Side-chain substitutions in a minibinder for an Actinomycetes Zn-ribbon protein

The target is a nucleic-acid-binding Zn-ribbon protein from Actinomycetes, or possibly one domain of it: MGTEKTRPESTVLSDRQKHRVTEQLRHEQTTCAGCGSGDFTVGQALYVGFLFLDEENGNYMVALTCNNPECPAPRTGITLHESAFLDVG

The starting design is a minibinder of 64 residues: SMSLEEKLELVTARFEAVVASLRQSIKDNPKSKETVDTAEALIELLTELHNKKAAELRAMIAAQ

The two are predicted to dock like this:
């Protein structure tokens, strides 16, 4: 394939990539909608372009789990552009 | 180029494939809280997004 897309449909993130997601959450002051905590475990990422037939889209849906054991809705996620967490030089 | 009906079919097939993959990851690592929580979170969010996209495509098909 001459122009190859390197975006798999799902990606297991490295610890370094998870750290970058966490720093992005901190920078944006992201809090859990269910409880207001800012403490999350970062999971895997899904490529939005694959899901919606928009292969030029660089956005991913990243799984987040709120770490507050009292949270009524701990499973959530965030949409991030790949430049925020994937392309580390 | 792809018709709207073909797009709806493909978007739905991709959604189903990703959901099946996430469910398989739970089956493969059922004792990992991280794996289970992550996969379940993505299934819930993906289902909501797919429902919205499918509704959009169906509305476009009806407007043809």
């Amino acid at each position: 394939m001459g122009t190859e897309k390197t975006r798999p449909e799902s990606t297991v993130l490295s610890d370094r990539q998870k750290h970058r997601v966490t720093e992005q959450l901190r920078h944006e002051q992201t809090t859990c909608a269910g409880c207001g905590s800012g403490d999350f475990t970062v999971g895997q990422a899904l490529y939005v372009g694959f899901l919606f037939l928009d292969e030029e889209n660089g956005n991913y849906m990243v799984a987040l789990t709120c770490n507050n054991p009292e949270c009524p809705a701990p499973r959530t996620g965030i949409t991030l552009h790949e430049s925020a967490f994937l392309d580390v030089g | 180029s792809m018709s709207l009906e073909e797009k709806l079919e493909l978007v739905t097939a991709r959604f189903e494939a990703v959901v099946a993959s996430l469910r398989q990851s739970i089956k493969d690592n059922p004792k990992s809280k991280e794996t289970v929580d992550t996969a379940e979170a993505l299934i819930e969010l993906l289902t909501e997004l797919h429902n919205k996209k499918a509704a959009e495509l169906r509305a476009m098909i009806a407007a043809q």

The site has two neighboring parts. Target strands present Gln44, Leu46, Met61, Ala63 and Arg75, while a target loop offers the hydrophobic run of Phe50, Leu51, Phe52 and Leu53, followed by the acidic Asp54 and Glu55. The binder's first helix lies mainly against the loop, and its second crosses the strands and reaches the loop at its far end.

All structures and binding outcomes here are computed, and none of these binders has been made or measured. Each variant is built on the best design so far, called the parent, and is compared with it.

The first variant changes leucine 42 to phenylalanine in the second helix, and predicted affinity stays about the same. Leu42 rests on the target's Gln44, Leu46 and Ala63. The ring keeps these partners and adds Ala45, but the binder's Val18 and Thr38 each give up some packing. There seems to be room for a larger hydrophobic group, with no net benefit, so the starting design remains the parent.

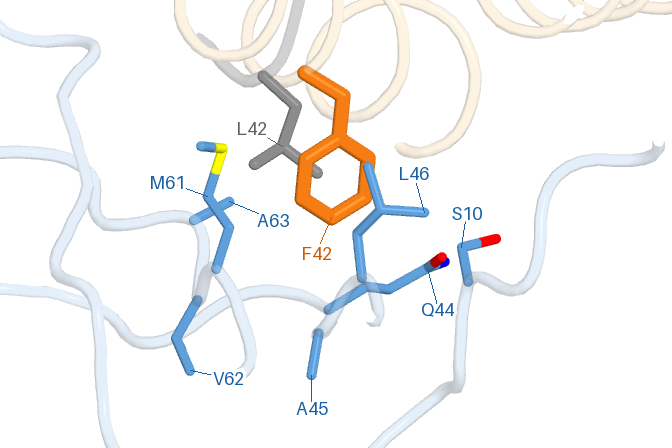
Leucine 42 to phenylalanine, with the old side chain in gray, the new one in orange and target residues, including Gln44, Ala45, Leu46 and Ala63, in blue. These views use one predicted model apiece and draw its polar contacts as dashes; some don't hold up in repeat predictions, and the text doesn't count them.

Changing aspartate 37 to glutamate together with leucine 45 to tyrosine is predicted to be harmless but no help. The longer acid at 37 loses its contact with the target's Thr65, while the tyrosine stays on the target's Met61 and Gly77 and leaves Thr76. Neither substitution is kept.

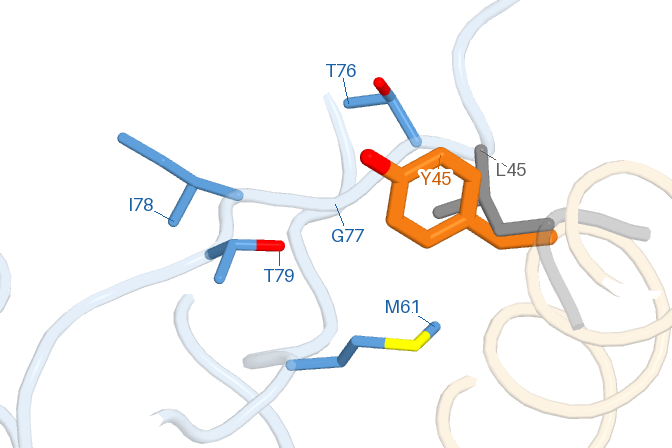
Leucine 45 to tyrosine, beside the target's Met61, Thr76 and Gly77.

Arginine 14 to tryptophan, in the first helix, gives a poorer predicted binder. In the parent, Arg14 donates a hydrogen bond to the backbone of the target's Phe50, lies against Phe50 and Leu53, and forms a salt bridge with Glu55. The variant cannot be placed reliably on the target, so its contacts are unknown. One possibility is that the broad, rigid indole fits badly where a flexible chain sat.

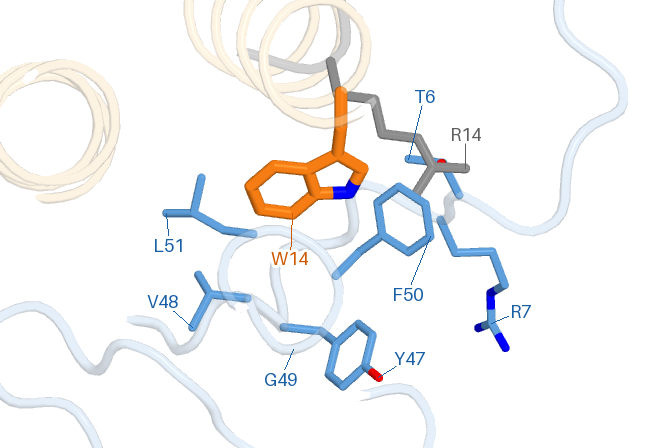
Arginine 14 to tryptophan, with the target's Val48, Phe50 and Leu51 nearby.

Predicted affinity also decreases on changing leucine 42 to glutamine. Again, no dependable arrangement of the complex emerges. Since phenylalanine is tolerated here, the likely trouble is polarity: an amide facing the target's Leu46 and Ala63 would shed water and get no hydrogen bonds from those side chains in return.

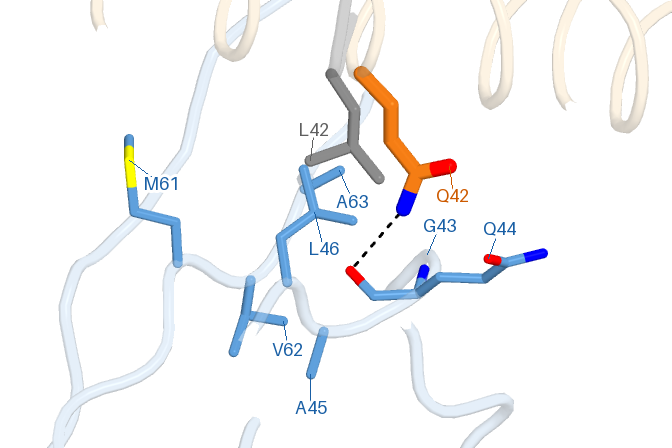
Leucine 42 to glutamine, among the target's Gln44, Leu46, Met61 and Ala63.

A variant combining methionine 2 to tryptophan with glutamate 34 to isoleucine comes out behind in the prediction. Met2, in a loop at the binder's start, only grazes the target's Leu53, whereas Glu34 in the second helix pairs with the target's Lys18. Isoleucine cannot make that salt bridge, which might explain the loss, but the variant's placement is uncertain and either substitution could be responsible.

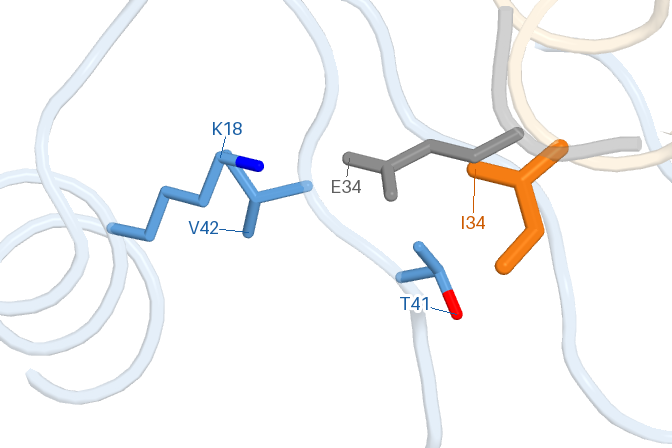
Glutamate 34 to isoleucine, near the target's Lys18, Thr41 and Val42.

Pairing valine 11 to methionine with alanine 41 to isoleucine brings a predicted gain. In the first helix, Met11 lies on the target's Phe52 and Leu53, as valine did. In the second, Ile41 keeps alanine's contact with the target's Arg75 and also reaches Ala63. Nearby, the binder's Thr38 gains a hydrogen bond to the target backbone at Gln44, while its Leu45 draws away from the target's Gly77. Better filling of the space over the strands is a plausible cause, though the two substitutions are not separated. Both pass into the new parent.

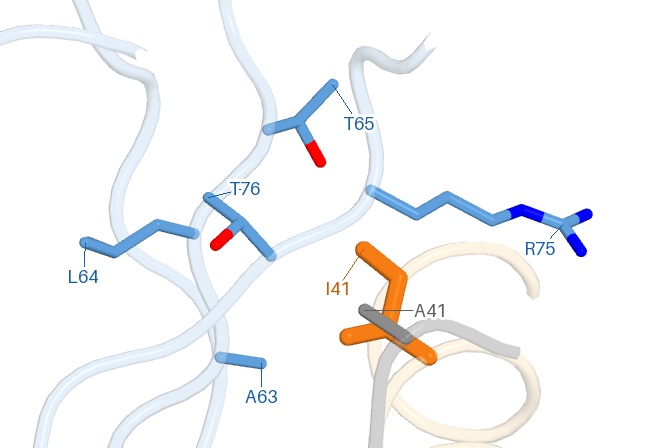
Alanine 41 to isoleucine, with the target's Ala63, Thr65 and Arg75.

Glutamate 40 to methionine leaves predicted binding essentially unchanged. Glu40, on the second helix, forms a salt bridge with the target's Arg75, which methionine merely brushes. The ion pair may be worth little, perhaps because the binder's Glu44 engages the same arginine.

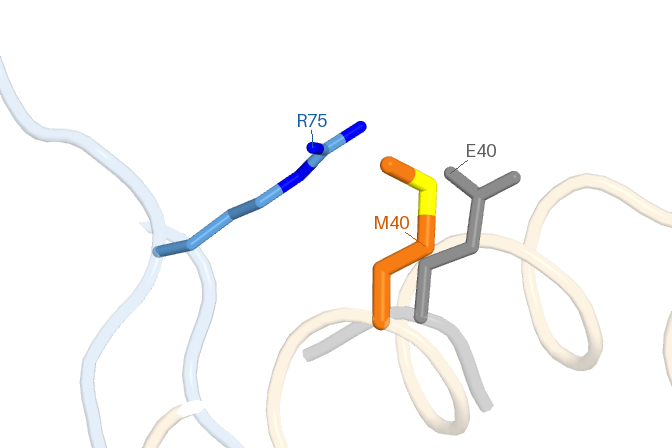
Glutamate 40 to methionine, beside the target's Arg75.

Changing glutamate 40 to glutamine is likewise predicted to be harmless. Glutamine has nearly the same shape without the charge, and it rests against the target's Arg75 with no salt bridge. This again suggests that the charge is dispensable.

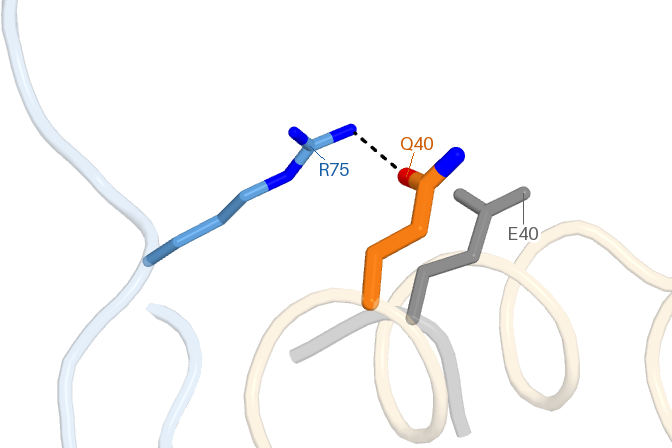
Glutamate 40 to glutamine, facing the target's Arg75.

With glutamate 40 to asparagine, the prediction is once more level with the parent. The shorter amide makes no lasting contact with the target, so even touching Arg75 from this position appears optional. Glu40 stays, as none of these replacements improves on it.

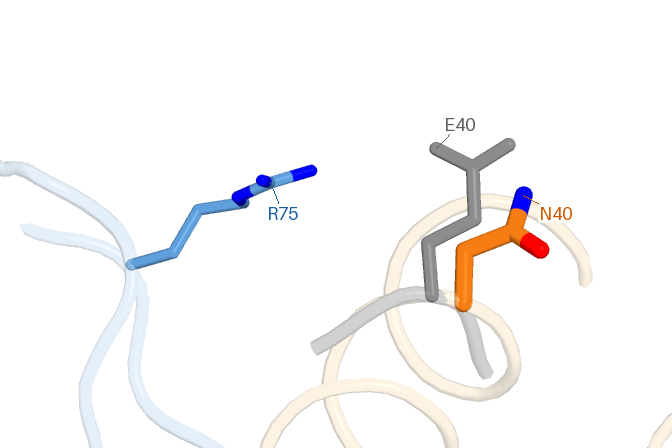
Glutamate 40 to asparagine, shown with the target's Arg75.

Methionine 11 to leucine plus threonine 35 to leucine makes little difference to predicted affinity. Position 11 trades the target's Phe52 and Leu53 for Leu51. Position 35, previously in only glancing contact with the target's Gln44, now hydrogen-bonds to it through the binder backbone. Elsewhere, the binder's Glu44 loses its salt bridge and packing shifts along the target loop. These changes may cancel, and the parent is retained.

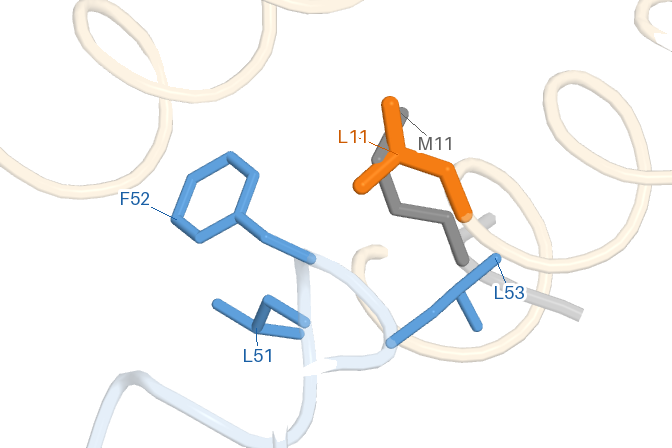
Methionine 11 to leucine, against the target's Leu51, Phe52 and Leu53.

Changing leucine 45 to histidine and leucine 46 to phenylalanine, neighbors on the binder's second helix, is predicted to be harmful. His45 still touches the target's Met61, and Phe46 adds the target's Val48 and Met61 to existing contacts with Leu46 and Leu51. The binder's Asp37 also replaces its Glu44 as a partner for the target's Arg75. The contacts alone do not explain the loss. A polar imidazole on a hydrophobic surface could be costly, as could crowding by the phenyl ring.

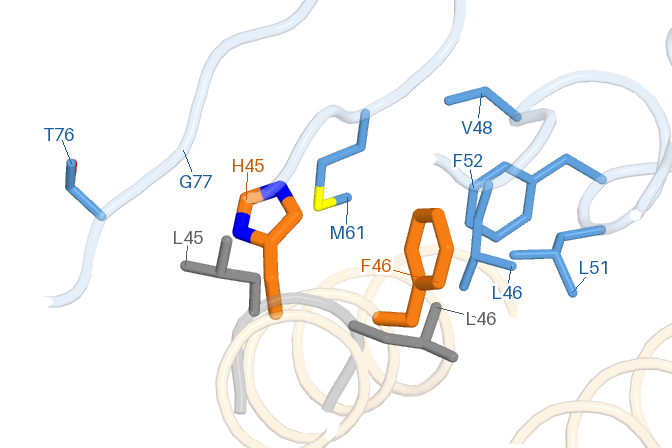
Leucine 45 to histidine and leucine 46 to phenylalanine, with the target's Leu46, Val48, Leu51 and Met61.

Arginine 14 to leucine comes out about even in the prediction. Leucine keeps the packing against the target's Phe50 but gives up the backbone hydrogen bond, the Leu53 contact and the salt bridge to Glu55, while other binder side chains rearrange over the loop. Arginine's polar interactions therefore look nonessential, and the earlier result with tryptophan more probably reflects size or shape. The parent keeps Arg14.

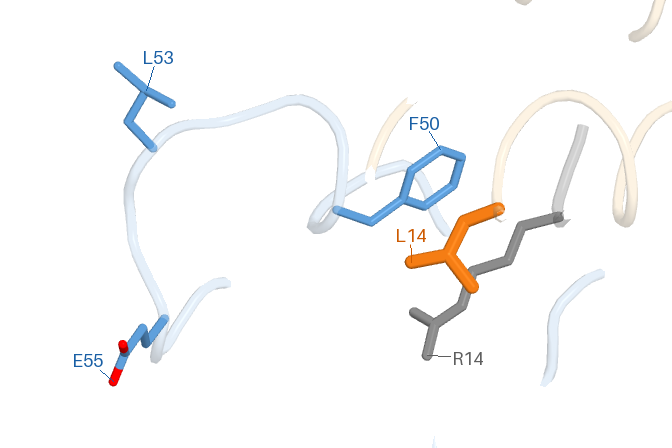
Arginine 14 to leucine, near the target's Phe50, Leu53 and Glu55.

Leucine 42 to asparagine produces a predicted loss. In this parent, Leu42 spans the target's Gln44, Leu46, Met61 and Ala63. Asparagine reaches only Leu46, and the hydrogen bond from the binder's Thr38 to the target backbone disappears. Taken with the glutamine and phenylalanine variants, this suggests that position 42 needs a sizable nonpolar side chain to cover the strands.

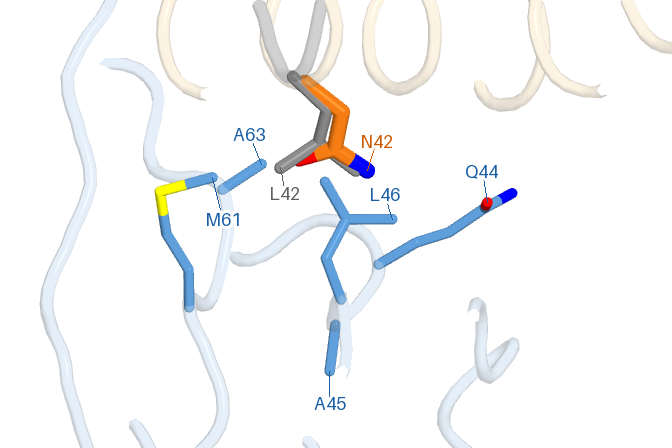
Leucine 42 to asparagine, over the target's Gln44, Leu46, Met61 and Ala63.

The next variant takes leucine 10 to tryptophan and valine 18 to phenylalanine, with no clear change in predicted affinity. Position 10 moves from the target's Leu53 to Phe50, while position 18 holds on to the target's Glu9, Leu46 and Phe50 but loses Leu51. The binder's Arg14 also loses its hydrogen bond to the loop. Larger rings on the first helix seem to redistribute the packing without improving it, and neither is carried forward.

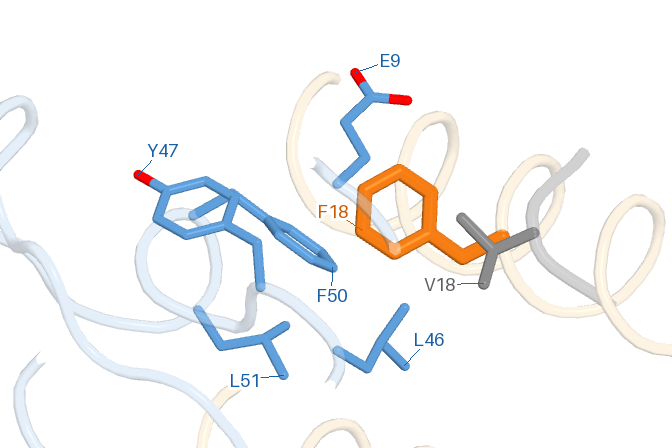
Valine 18 to phenylalanine, with the target's Glu9, Leu46, Phe50 and Leu51.

When valine 18 to phenylalanine is combined instead with leucine 45 to histidine, predicted affinity decreases. The parent's Val18 lies where the target's Leu46 meets the loop, and its Leu45 covers the target's Met61, but the variant's modelled position is too uncertain for a comparison. Suspicion falls on His45, which appears in two pairs that fall behind, whereas Phe18 is tolerated alongside Trp10. Histidine is never tried alone, so this remains an inference.

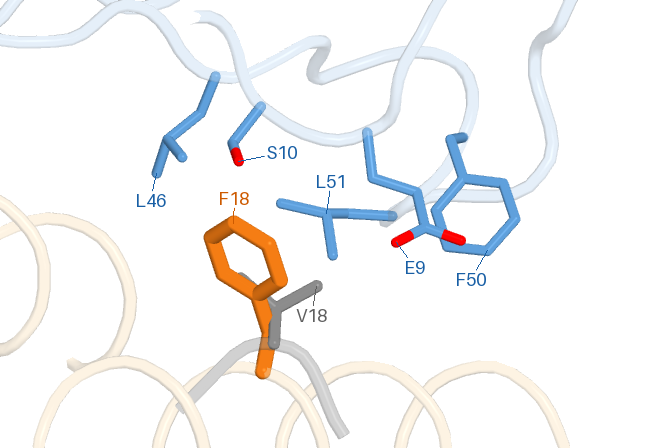
Valine 18 to phenylalanine, surrounded by the target's Glu9, Ser10, Leu46, Phe50 and Leu51.

Leucine 49 to methionine, farther along the second helix, is neutral in the prediction. Leu49 touches the target's Phe52, and the more flexible methionine extends to Val48 and Met61 as well. Wider hydrophobic contact apparently adds little here, and the parent stands.

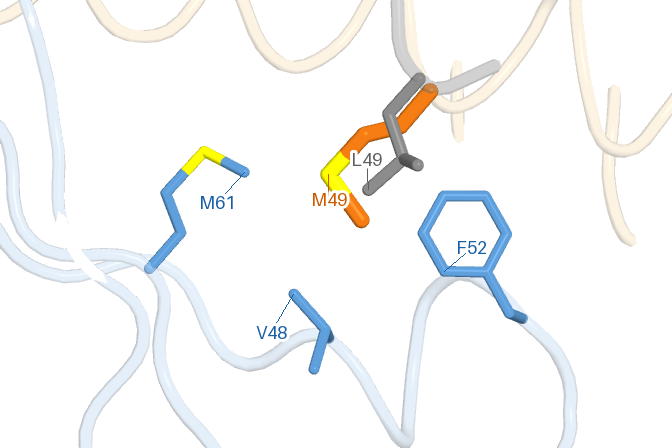
Leucine 49 to methionine, beside the target's Val48, Phe52 and Met61.

Leucine 49 to lysine yields a better predicted binder. The hydrocarbon part of lysine preserves the contact with the target's Phe52, and its charged tip forms a salt bridge with Glu55, which the binder's Arg14 relinquishes. The binder's Lys53 now pairs with the target's Asp54 and its Leu46 reaches Phe52, although some packing on the target's Leu53 is lost. Because methionine brings no gain, the benefit probably comes from matching the loop's negative charge while still covering its aromatic ring. Lys49 joins the parent.

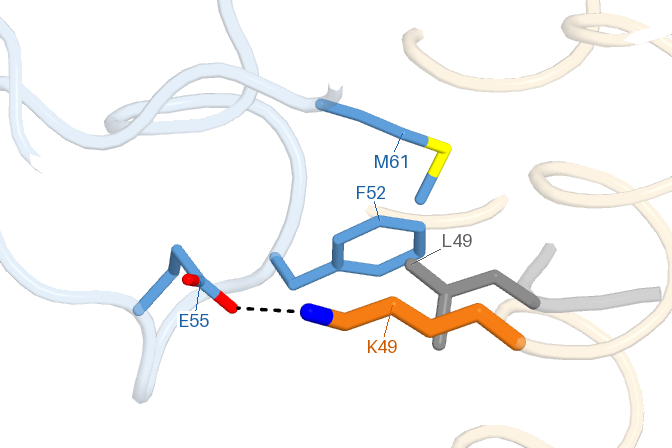
Leucine 49 to lysine, with the target's Phe52, Glu55 and Met61.

On this new parent, leucine 42 to phenylalanine again leaves predicted affinity about where it was. The ring adds the target's Gln44 and Ala45 to leucine's contacts with Leu46, Met61 and Ala63. Other interactions are exchanged: the binder's Glu34, for example, swaps its salt bridge with the target's Lys18 for a hydrogen bond to Gln44, and the binder's Thr38 loses its bond to the target backbone. The extra bulk again looks like an even trade, so Leu42 stays.

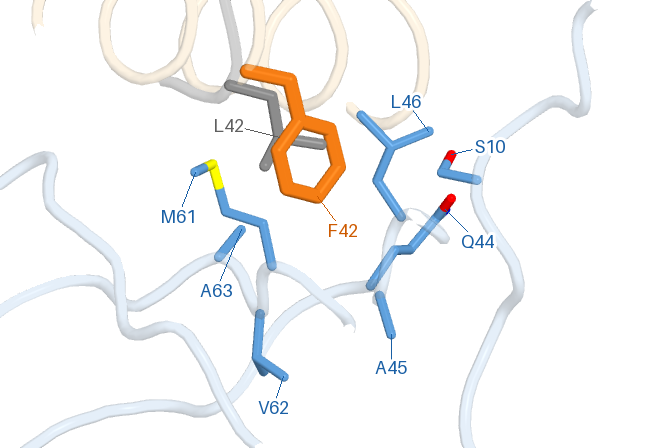
Leucine 42 to phenylalanine, among the target's Gln44, Ala45, Leu46, Met61 and Ala63.

Threonine 38 to serine, in the second helix, brings a large predicted gain. Like threonine, serine lies against the target's Gln44 and hydrogen-bonds to its backbone, but it no longer touches Ala63. These contacts do not account for so large an effect. Removing threonine's methyl group may relieve crowding or let the hydroxyl adopt a better angle. The substitution is kept.

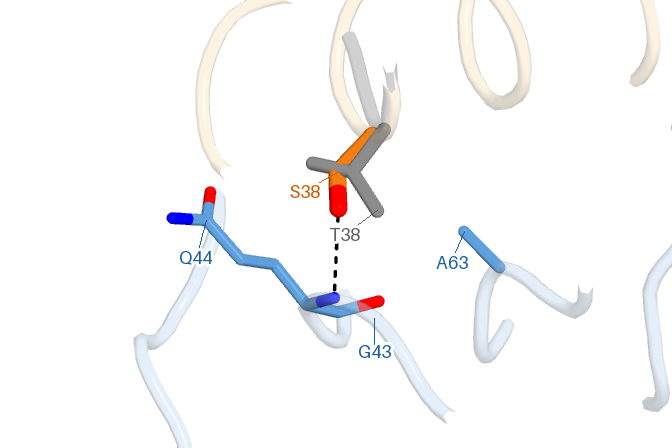
Threonine 38 to serine, next to the target's Gly43, Gln44 and Ala63.

That variant is the best design overall, and it comes out far ahead of the start in the prediction: SMSLEEKLELMTARFEAVVASLRQSIKDNPKSKETVDSAEILIELLTEKHNKKAAELRAMIAAQ

It carries valine 11 to methionine, threonine 38 to serine, alanine 41 to isoleucine and leucine 49 to lysine, and its interface is modelled with confidence.

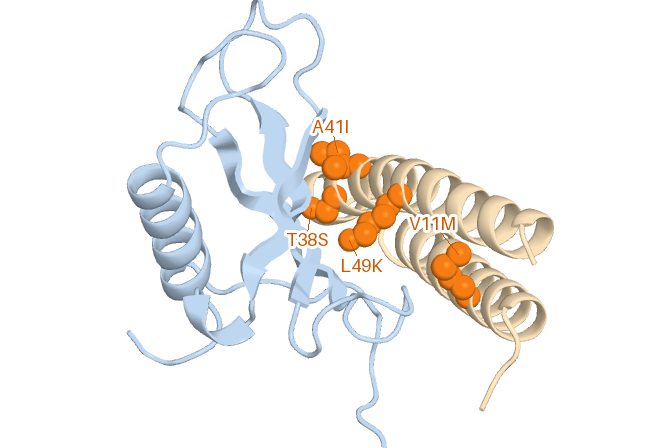
The whole final complex, with the target in pale blue, the binder in pale orange and the side chains that differ from the start as orange spheres.

Over the target's strands, the predictions favor a nonpolar binder face, with Ile41, Leu42, Leu45 and Leu46 covering the patch around the target's Leu46, Met61 and Ala63. Position 42 gives the clearest evidence, accepting leucine or phenylalanine but neither polar amide. At the edge of this patch, position 38 does best with serine, a small hydroxyl side chain that bonds to the target backbone at Gln44.

At the target's loop, the predictions favor hydrophobic cover combined with positive charge. The binder's Met11, Arg14 and Val18 lie on the target's Phe52, Phe50 and Leu51, although the gain with Met11 is seen only together with Ile41. The binder's Lys49 and Lys53 rest on Phe52 while pairing with the target's Glu55 and Asp54. Charge appears optional at binder positions 14 and 40, and extra contacts alone are no assurance of a predicted gain. The choices the predictions disfavor are polar amides at 42, tryptophan at 14 and, on the less certain evidence of paired substitutions, histidine at 45 and the combination of tryptophan at 2 with isoleucine at 34.